# Side-chain changes in an antibody Fv against ribosomal protein uL24

Target, large ribosomal subunit protein uL24 from Thermococcus kodakarensis: MKLDMKQPRKQRKFLYNAPLHLRGKIMSAPLSKELREKYGVRNLPIRVGDKVKVMRGDFKGVEGKVVEVDLRRYRIHVEGVTHKKTDGTEVFYPLHPSNVMIVELNLEDEKREKIIERRAA

Starting Fv: VH: QVQLVQSGAEVKKPGASVKVSCKASGYTFTYKNIHWVRQAPGQGLEWMGYIRLSDGYTKYNEKFKGKATMTSDTSASTAYMELSSLRSDDTAVYYCARYSLLLKVNDYWGQGTTVTVSS VL: DIVMTQSPSTLSASVGDRVTITCKASQSIYKFLAWYQQKPGKAPKLLISDASNLQSGVPSRFSGSGSGTEFTLTISSLQPDDFATYFCQQDLRQSATFGQGTKLEIK

Predicted starting complex, target first:
């Protein structure tokens, strides 16, 4: 969609005002090949407890469980994806979902069955 | 607790039909598919197909197309499987099972319904 | 359809033995294999999903492993309650298919 690149003020306003259900849709990540074959879907909204692999950036290749999904900032926190502040404390390096791939689903979240069923081709 | 209770044993003559019921409780009926599996005497398990309870969609193993018809009554939380034009080799125990889409397994099973076809 | 082949067909063992049952798939199913236990006159009971994930309430002496086309179910110390027939199953491709079963007989 070419409007997003050319209208950054409208995009920022849209993201700031988006309701929670739409923010959840925006916070989707692609599934691994194995999971795409298992479920017949290409991506899902990320949930706490999913295992993801970082696909881009300084943490490329790191796998870890999602410990937080921040719908306010459109960011996730992943186990093992941290950096040190200048005072030496270790904090999560926030990731955008577009930079990760889901490699295992949180199996305790049965609500996802409906999402998968509706999206399967 | 999840429970699937099937109708009782049936004895039928060749050419007749039978309708097996499977009443579910302990979960929201329309949220999970019901699979049907048969086991002929002394044999293994054979998948027959499933019904999606949210909209009534069915998928059959090709072997049982024309033999089995799967339906439901959502107001009664009950799935049905009808077998038509019975033959002696339709003699088997027929199970219903609840399907977990996340695990892609049958996590809860009915007690089975024995259908005996004899002249 | 994927053919699921179990071996052995029958296995005799004593209480306390370690037993292993194998299941081979005719094409890769990744790790997406289930194991069921069936006692005479009873419905099957789910033991393991995704090759190695133990179902709640299943004794820890049961374990599973494998991926691709070869899978094993192991009982580390056989108990009298483990007399049963065991089935593997896949539901990744087109129609669900079960292995032919392995009957575990306790001496």

The site spanned two helical stretches of the target, one carrying E34, E37, K38 and Y39, the other E110, E113, I116 and E117, along with the loop residue L107. VH CDR3 reached both stretches, VH CDR1 and CDR2 faced the second, and VL covered the first. Binder residues are marked VH or VL, and numbering is sequential along each chain.

All structures and outcomes here were computed, and none came from an assay. Each variant was compared with the parent sequence, meaning the best design up to that point.

## 1. VH L103E

With VH L103E, binding was expected to decrease relative to the parent sequence, and the change was dropped. This CDR3 leucine lay against target L107, as did the glutamate, but VH K32 lost its salt bridge to target E110. A carboxylate is probably a poor neighbour for a leucine, especially in an already acidic site.

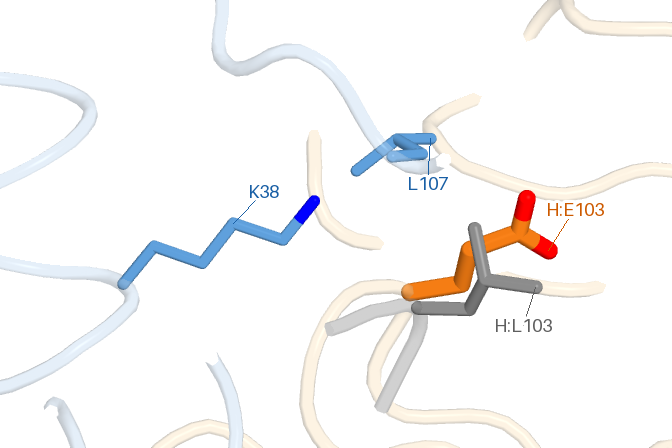
VH L103E near target K38 and L107, with the old side chain gray, the new one orange and target residues blue. Dashes in these pictures mark polar contacts in a single prediction; only those that persist from model to model count as bonds in the text.

## 2. VH K104D

The computed result for VH K104D was much weaker binding, so lysine stayed. In CDR3 it had rested against target K38 and hydrogen-bonded to that residue's backbone. The variant could not be placed reliably on the target. Aspartate is short and cannot donate a side-chain hydrogen bond, which may explain the loss.

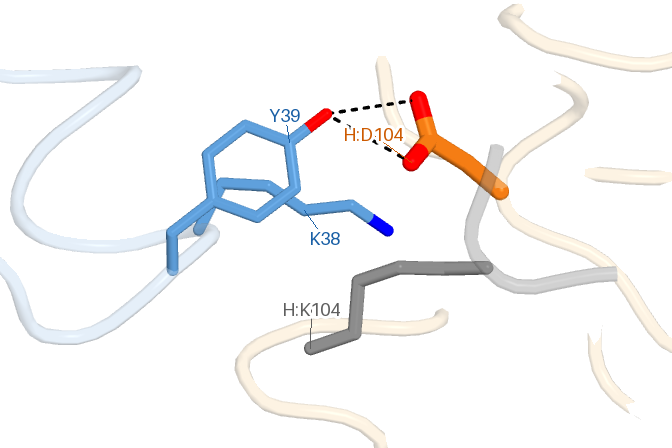
VH K104D beside target K38 and Y39.

## 3. VH T30Y and VH L102Q

Engineering in VH T30Y and VH L102Q was predicted to give the target a far looser partner, and neither was kept. VH T30, in CDR1, had no consistent contact. VH L102 had nestled against target L107 and E113 while its backbone bonded to target K38, Y39 and E113. No dependable complex emerged for the variant. A polar group at so central a position is the likelier cause, though the changes were not separated.

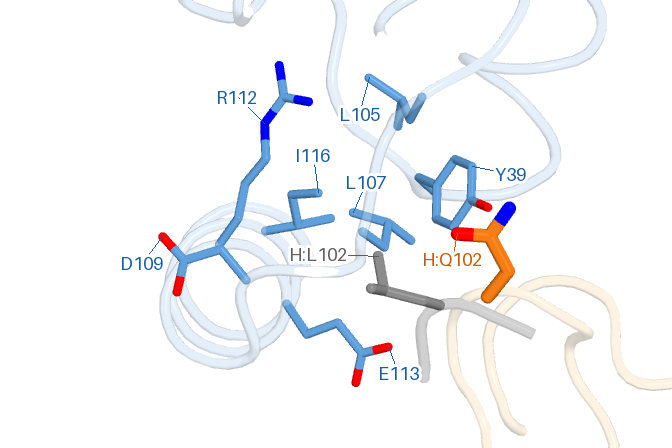
VH L102Q among target Y39, L107, R112, E113 and I116.

## 4. VH L102F

With VH L102F in place, the binder underperformed the parent sequence in the prediction, and leucine was retained. Phenylalanine preserved the leucine's contacts and also reached target R112 and I116. Across the interface, however, VL Y30 left target E34 and VL R93 lost its salt bridge to target E37. The larger ring may have nudged the whole Fv out of position.

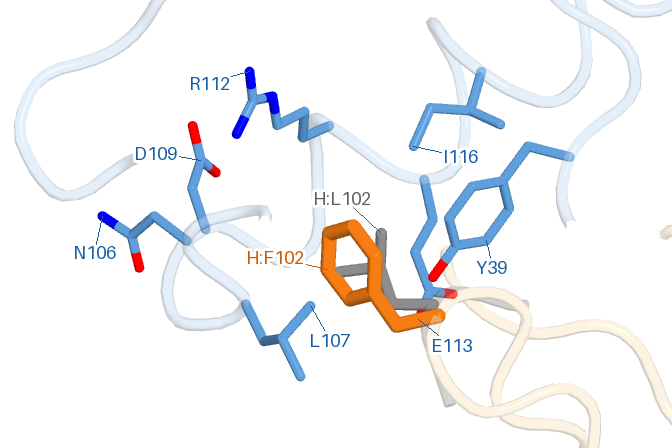
VH L102F among target Y39, L107, R112, E113 and I116.

## 5. VH Y31G and VL F32K

Once VH Y31G and VL F32K were introduced, binding was expected to fall sharply, and both were discarded. Both positions are in CDR1 loops: VH Y31 had touched target K114, and VL F32 had lain across target E34 and K38. The variant had no trustworthy binding geometry. Losing either ring, or putting a lysine near target K38, could have been responsible.

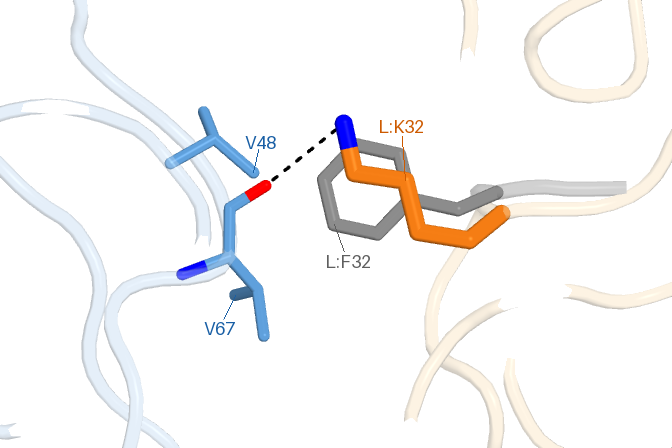
VL F32K with target V48 and V67, the old binder overlaid on the new pose.

## 6. VH K32H

Weaker binding was computed for VH K32H, so the parent sequence stood. This CDR1 lysine had formed salt bridges with target E110 and E113. Histidine still touched E113 but formed neither, and the VH L102 backbone lost its bond to that glutamate. The acidic patch seems to favor a full positive charge, which histidine mostly lacks at neutral pH.

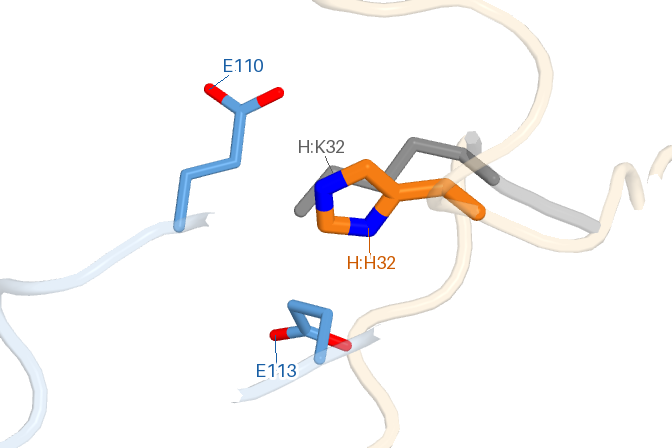
VH K32H facing target E110 and E113.

## 7. VH S100F

Building in VH S100F was predicted to make the Fv a tighter partner, and this variant became the parent sequence. The CDR3 serine had only grazed target E113, whereas phenylalanine packed against it, with no other contacts changing. The ring probably filled spare room beside the glutamate's methylene groups, a reminder that charged residues offer nonpolar surface too.

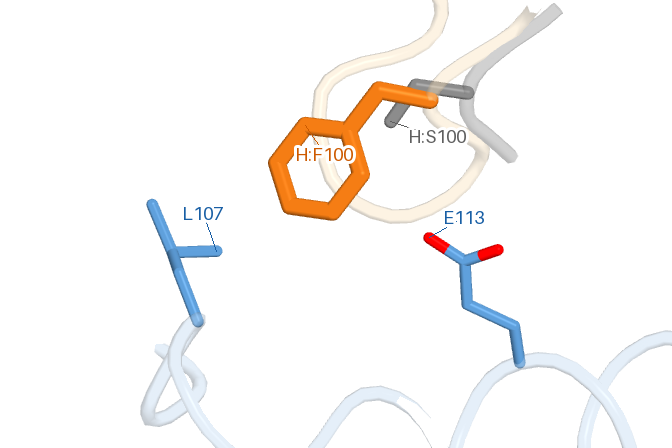
VH S100F near target L107 and E113.

## 8. VL F32D

Carrying VL F32D, the binder was predicted to fall far short of the parent sequence, and the change was rejected. Aspartate traded the ring's packing against target E34 and K38 for a salt bridge to K38. Meanwhile, VH K32 lost its bridge to target E110. The new ion pair apparently could not replace the aromatic surface, and nearby target E34 may have repelled the acid.

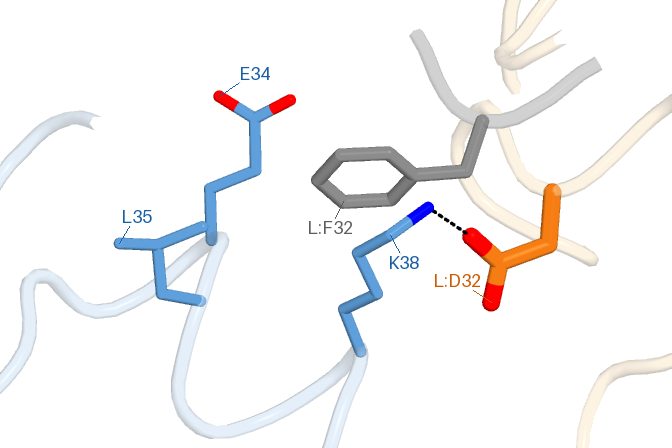
VL F32D beside target E34, L35 and K38.

## 9. VH L103M

For VH L103M, binding was expected to decrease, so leucine stayed. Methionine still met target L107, but VH K32 lost its bridge to target E110 and VL L92 shifted from target K38 to E37. Taken with variant 1, this suggests that leucine's branched shape mattered as well as its hydrophobicity.

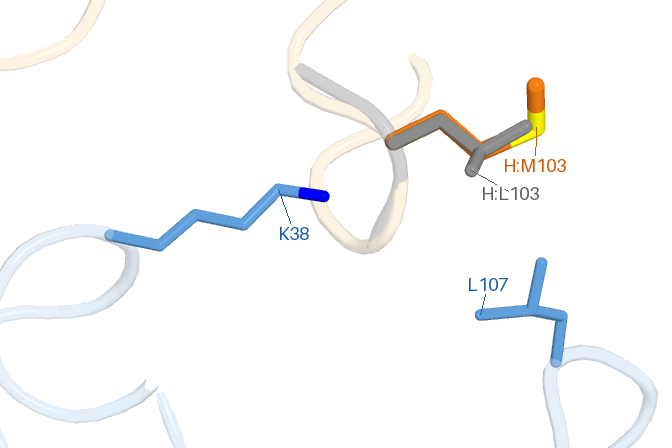
VH L103M near target K38 and L107.

## 10. VL Y30N

Computed binding for VL Y30N was essentially unaltered, and the change was not adopted. The CDR1 tyrosine had leaned on target E34 and E37. Asparagine stayed against E34 and hydrogen-bonded to E37, while contacts elsewhere were both gained and lost. A smaller polar side chain seemed sufficient here if it could still reach the glutamates.

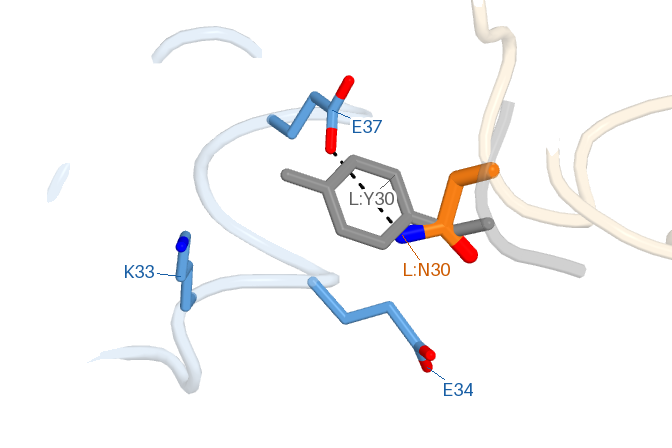
VL Y30N alongside target K33, E34 and E37.

## 11. VH N106Y and VL Q94R

Adding VH N106Y and VL Q94R was predicted to leave the target with much the same partner, and the parent sequence stood. Neither CDR3 position engaged the target consistently, before or after, which fits the level result.

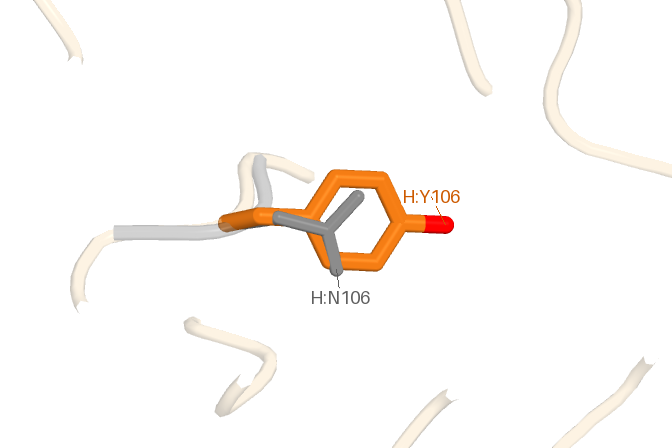
VH N106Y, with no target residue close enough to be drawn.

## 12. VH L101I and VL Y30S

With VH L101I and VL Y30S in place, the modelled binder underperformed the parent sequence, and both were dropped. Isoleucine kept the leucine's packing against target E113, I116 and E117 but lost the backbone hydrogen bond to E113. Serine scarcely reached target E34 and E37, where tyrosine had rested. Branching close to the CDR3 backbone, the shorter VL side chain, or both may have hurt.

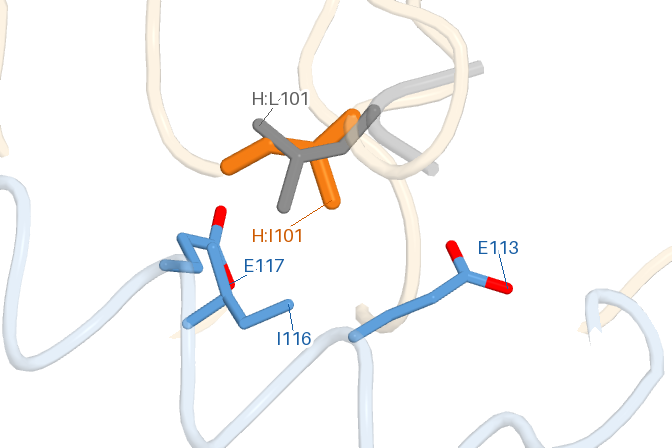
VH L101I against target E113, I116 and E117.

## 13. VL D91S

Once VL D91S was included, binding was expected to increase slightly, and the change was carried forward. The CDR3 aspartate had no persistent contact, and serine only brushed target K38. The backbone bond to K38 moved from VH L102 to VH L103, and target E37 gained contact with VL L92 while losing its bridge to VL R93. Any benefit was probably indirect, and the contacts do not clearly explain it.

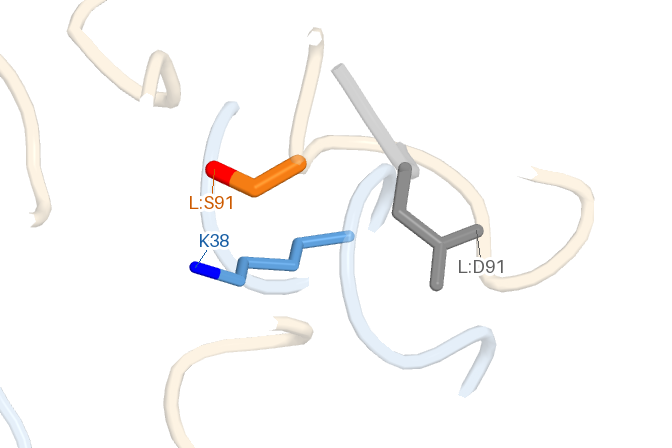
VL D91S near target K38, the old binder overlaid on the new pose.

## 14. VH Y31S and VL Q94R

Slightly tighter binding was computed for VH Y31S with VL Q94R, and both entered the parent sequence. VH Y31 by now only skimmed target E113 and K114, and serine was similarly marginal. VL R94 formed a salt bridge with target E117, where glutamine had made no lasting contact, and VH R52 also gained a bridge to E117. Charge pairing is a plausible explanation, but neither change was isolated, and the same arginine made no such contact in variant 11.

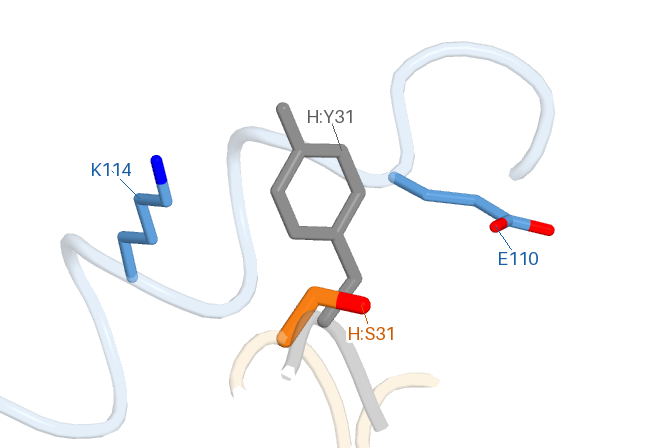
VH Y31S near target E110 and K114.

## 15. VH L53P and VH K104Q

Engineering in VH L53P and VH K104Q was predicted to yield an about equally tight partner, and neither was kept. VH position 53, in CDR2, had no regular contact either way. Glutamine reproduced the lysine's packing and hydrogen bond at target K38, although VL D50 lost its salt bridge there. Set beside variant 2, this suggests that VH position 104 needed reach and a hydrogen-bond donor more than a positive charge.

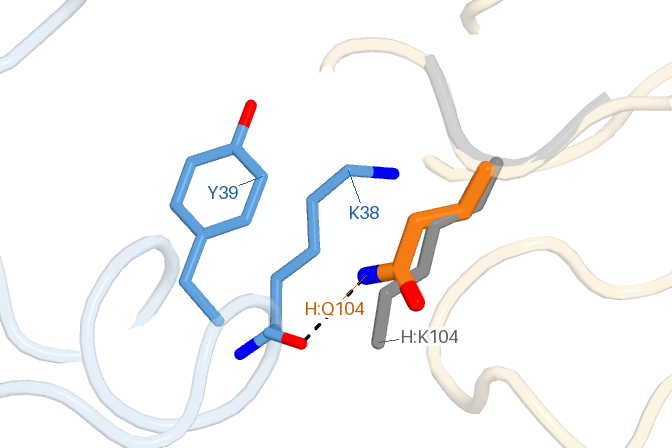
VH K104Q beside target K38 and Y39.

## 16. VH N33L and VL S91T

With VH N33L and VL S91T, the binder was predicted to trail the parent sequence, so both were set aside. In CDR1, VH N33 had hydrogen-bonded to target E117, which leucine hardly touched. Threonine, like serine, merely brushed target K38. The lost polar contact is the more obvious suspect, but an effect of threonine cannot be excluded.

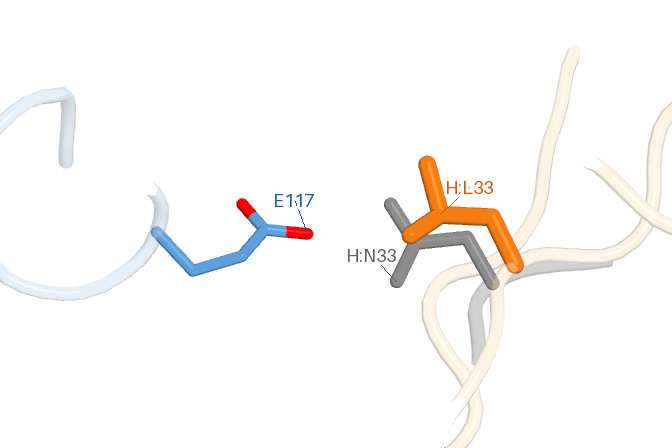
VH N33L next to target E117.

## 17. VH F100Y

For VH F100Y, binding was expected to decrease slightly, and phenylalanine was retained. It had packed against target E110 and E113. Tyrosine kept the E113 contact and hydrogen-bonded to the backbone of target L107, but no longer lay against E110, and the VH L102 backbone lost its bond to E113. Accommodating the hydroxyl may have cost a little more than its bond returned.

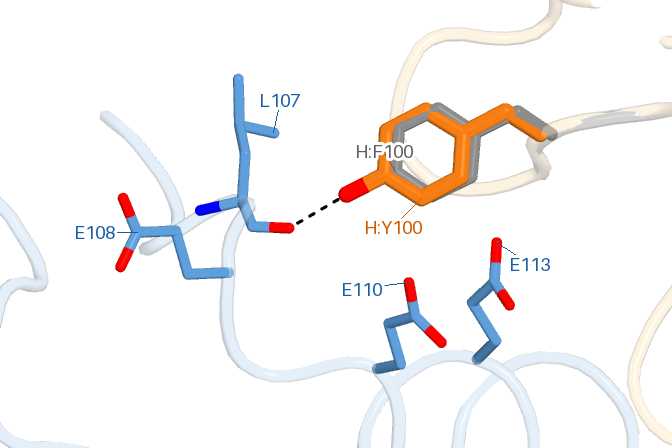
VH F100Y among target L107, E108, E110 and E113.

## The best design and what the target favors

The best design combined VH Y31S, VH S100F, VL D91S and VL Q94R, and was predicted to bind far better than the starting Fv.

Final sequence: VH: QVQLVQSGAEVKKPGASVKVSCKASGYTFTSKNIHWVRQAPGQGLEWMGYIRLSDGYTKYNEKFKGKATMTSDTSASTAYMELSSLRSDDTAVYYCARYFLLLKVNDYWGQGTTVTVSS VL: DIVMTQSPSTLSASVGDRVTITCKASQSIYKFLAWYQQKPGKAPKLLISDASNLQSGVPSRFSGSGSGTEFTLTISSLQPDDFATYFCQQSLRRSATFGQGTKLEIK

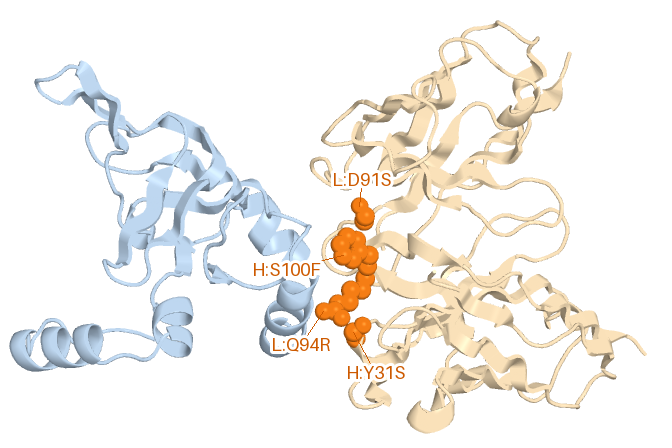
The whole final complex, with the target pale blue, the binder pale orange and side chains that differ from the start as orange spheres.

The predictions favored a hydrophobic VH CDR3, with phenylalanine at 100 and leucines at 101 to 103 covering target L107, E113 and I116, and the loop backbone bonding to target K38, Y39 and E113. Target K38 was best served by an aromatic ring at VL 32 and a long hydrogen-bond donor at VH 104. Around this core, the target's glutamates appeared to prefer positive or polar partners: VH K32 for E110 and E113, and VH N33, VH R52 and VL R94 for E117. VL 30 accepted tyrosine or asparagine, and serine had a slight edge over aspartate at VL 91.

The predictions argued against acids at VH 103, VH 104 and VL 32, against weakening the charge at VH 32, and against reshaping the CDR3 leucines, even with other hydrophobic residues. They favored filling spare room while preserving the existing packing and backbone bonds, since a new contact that disturbed these often gave no net gain.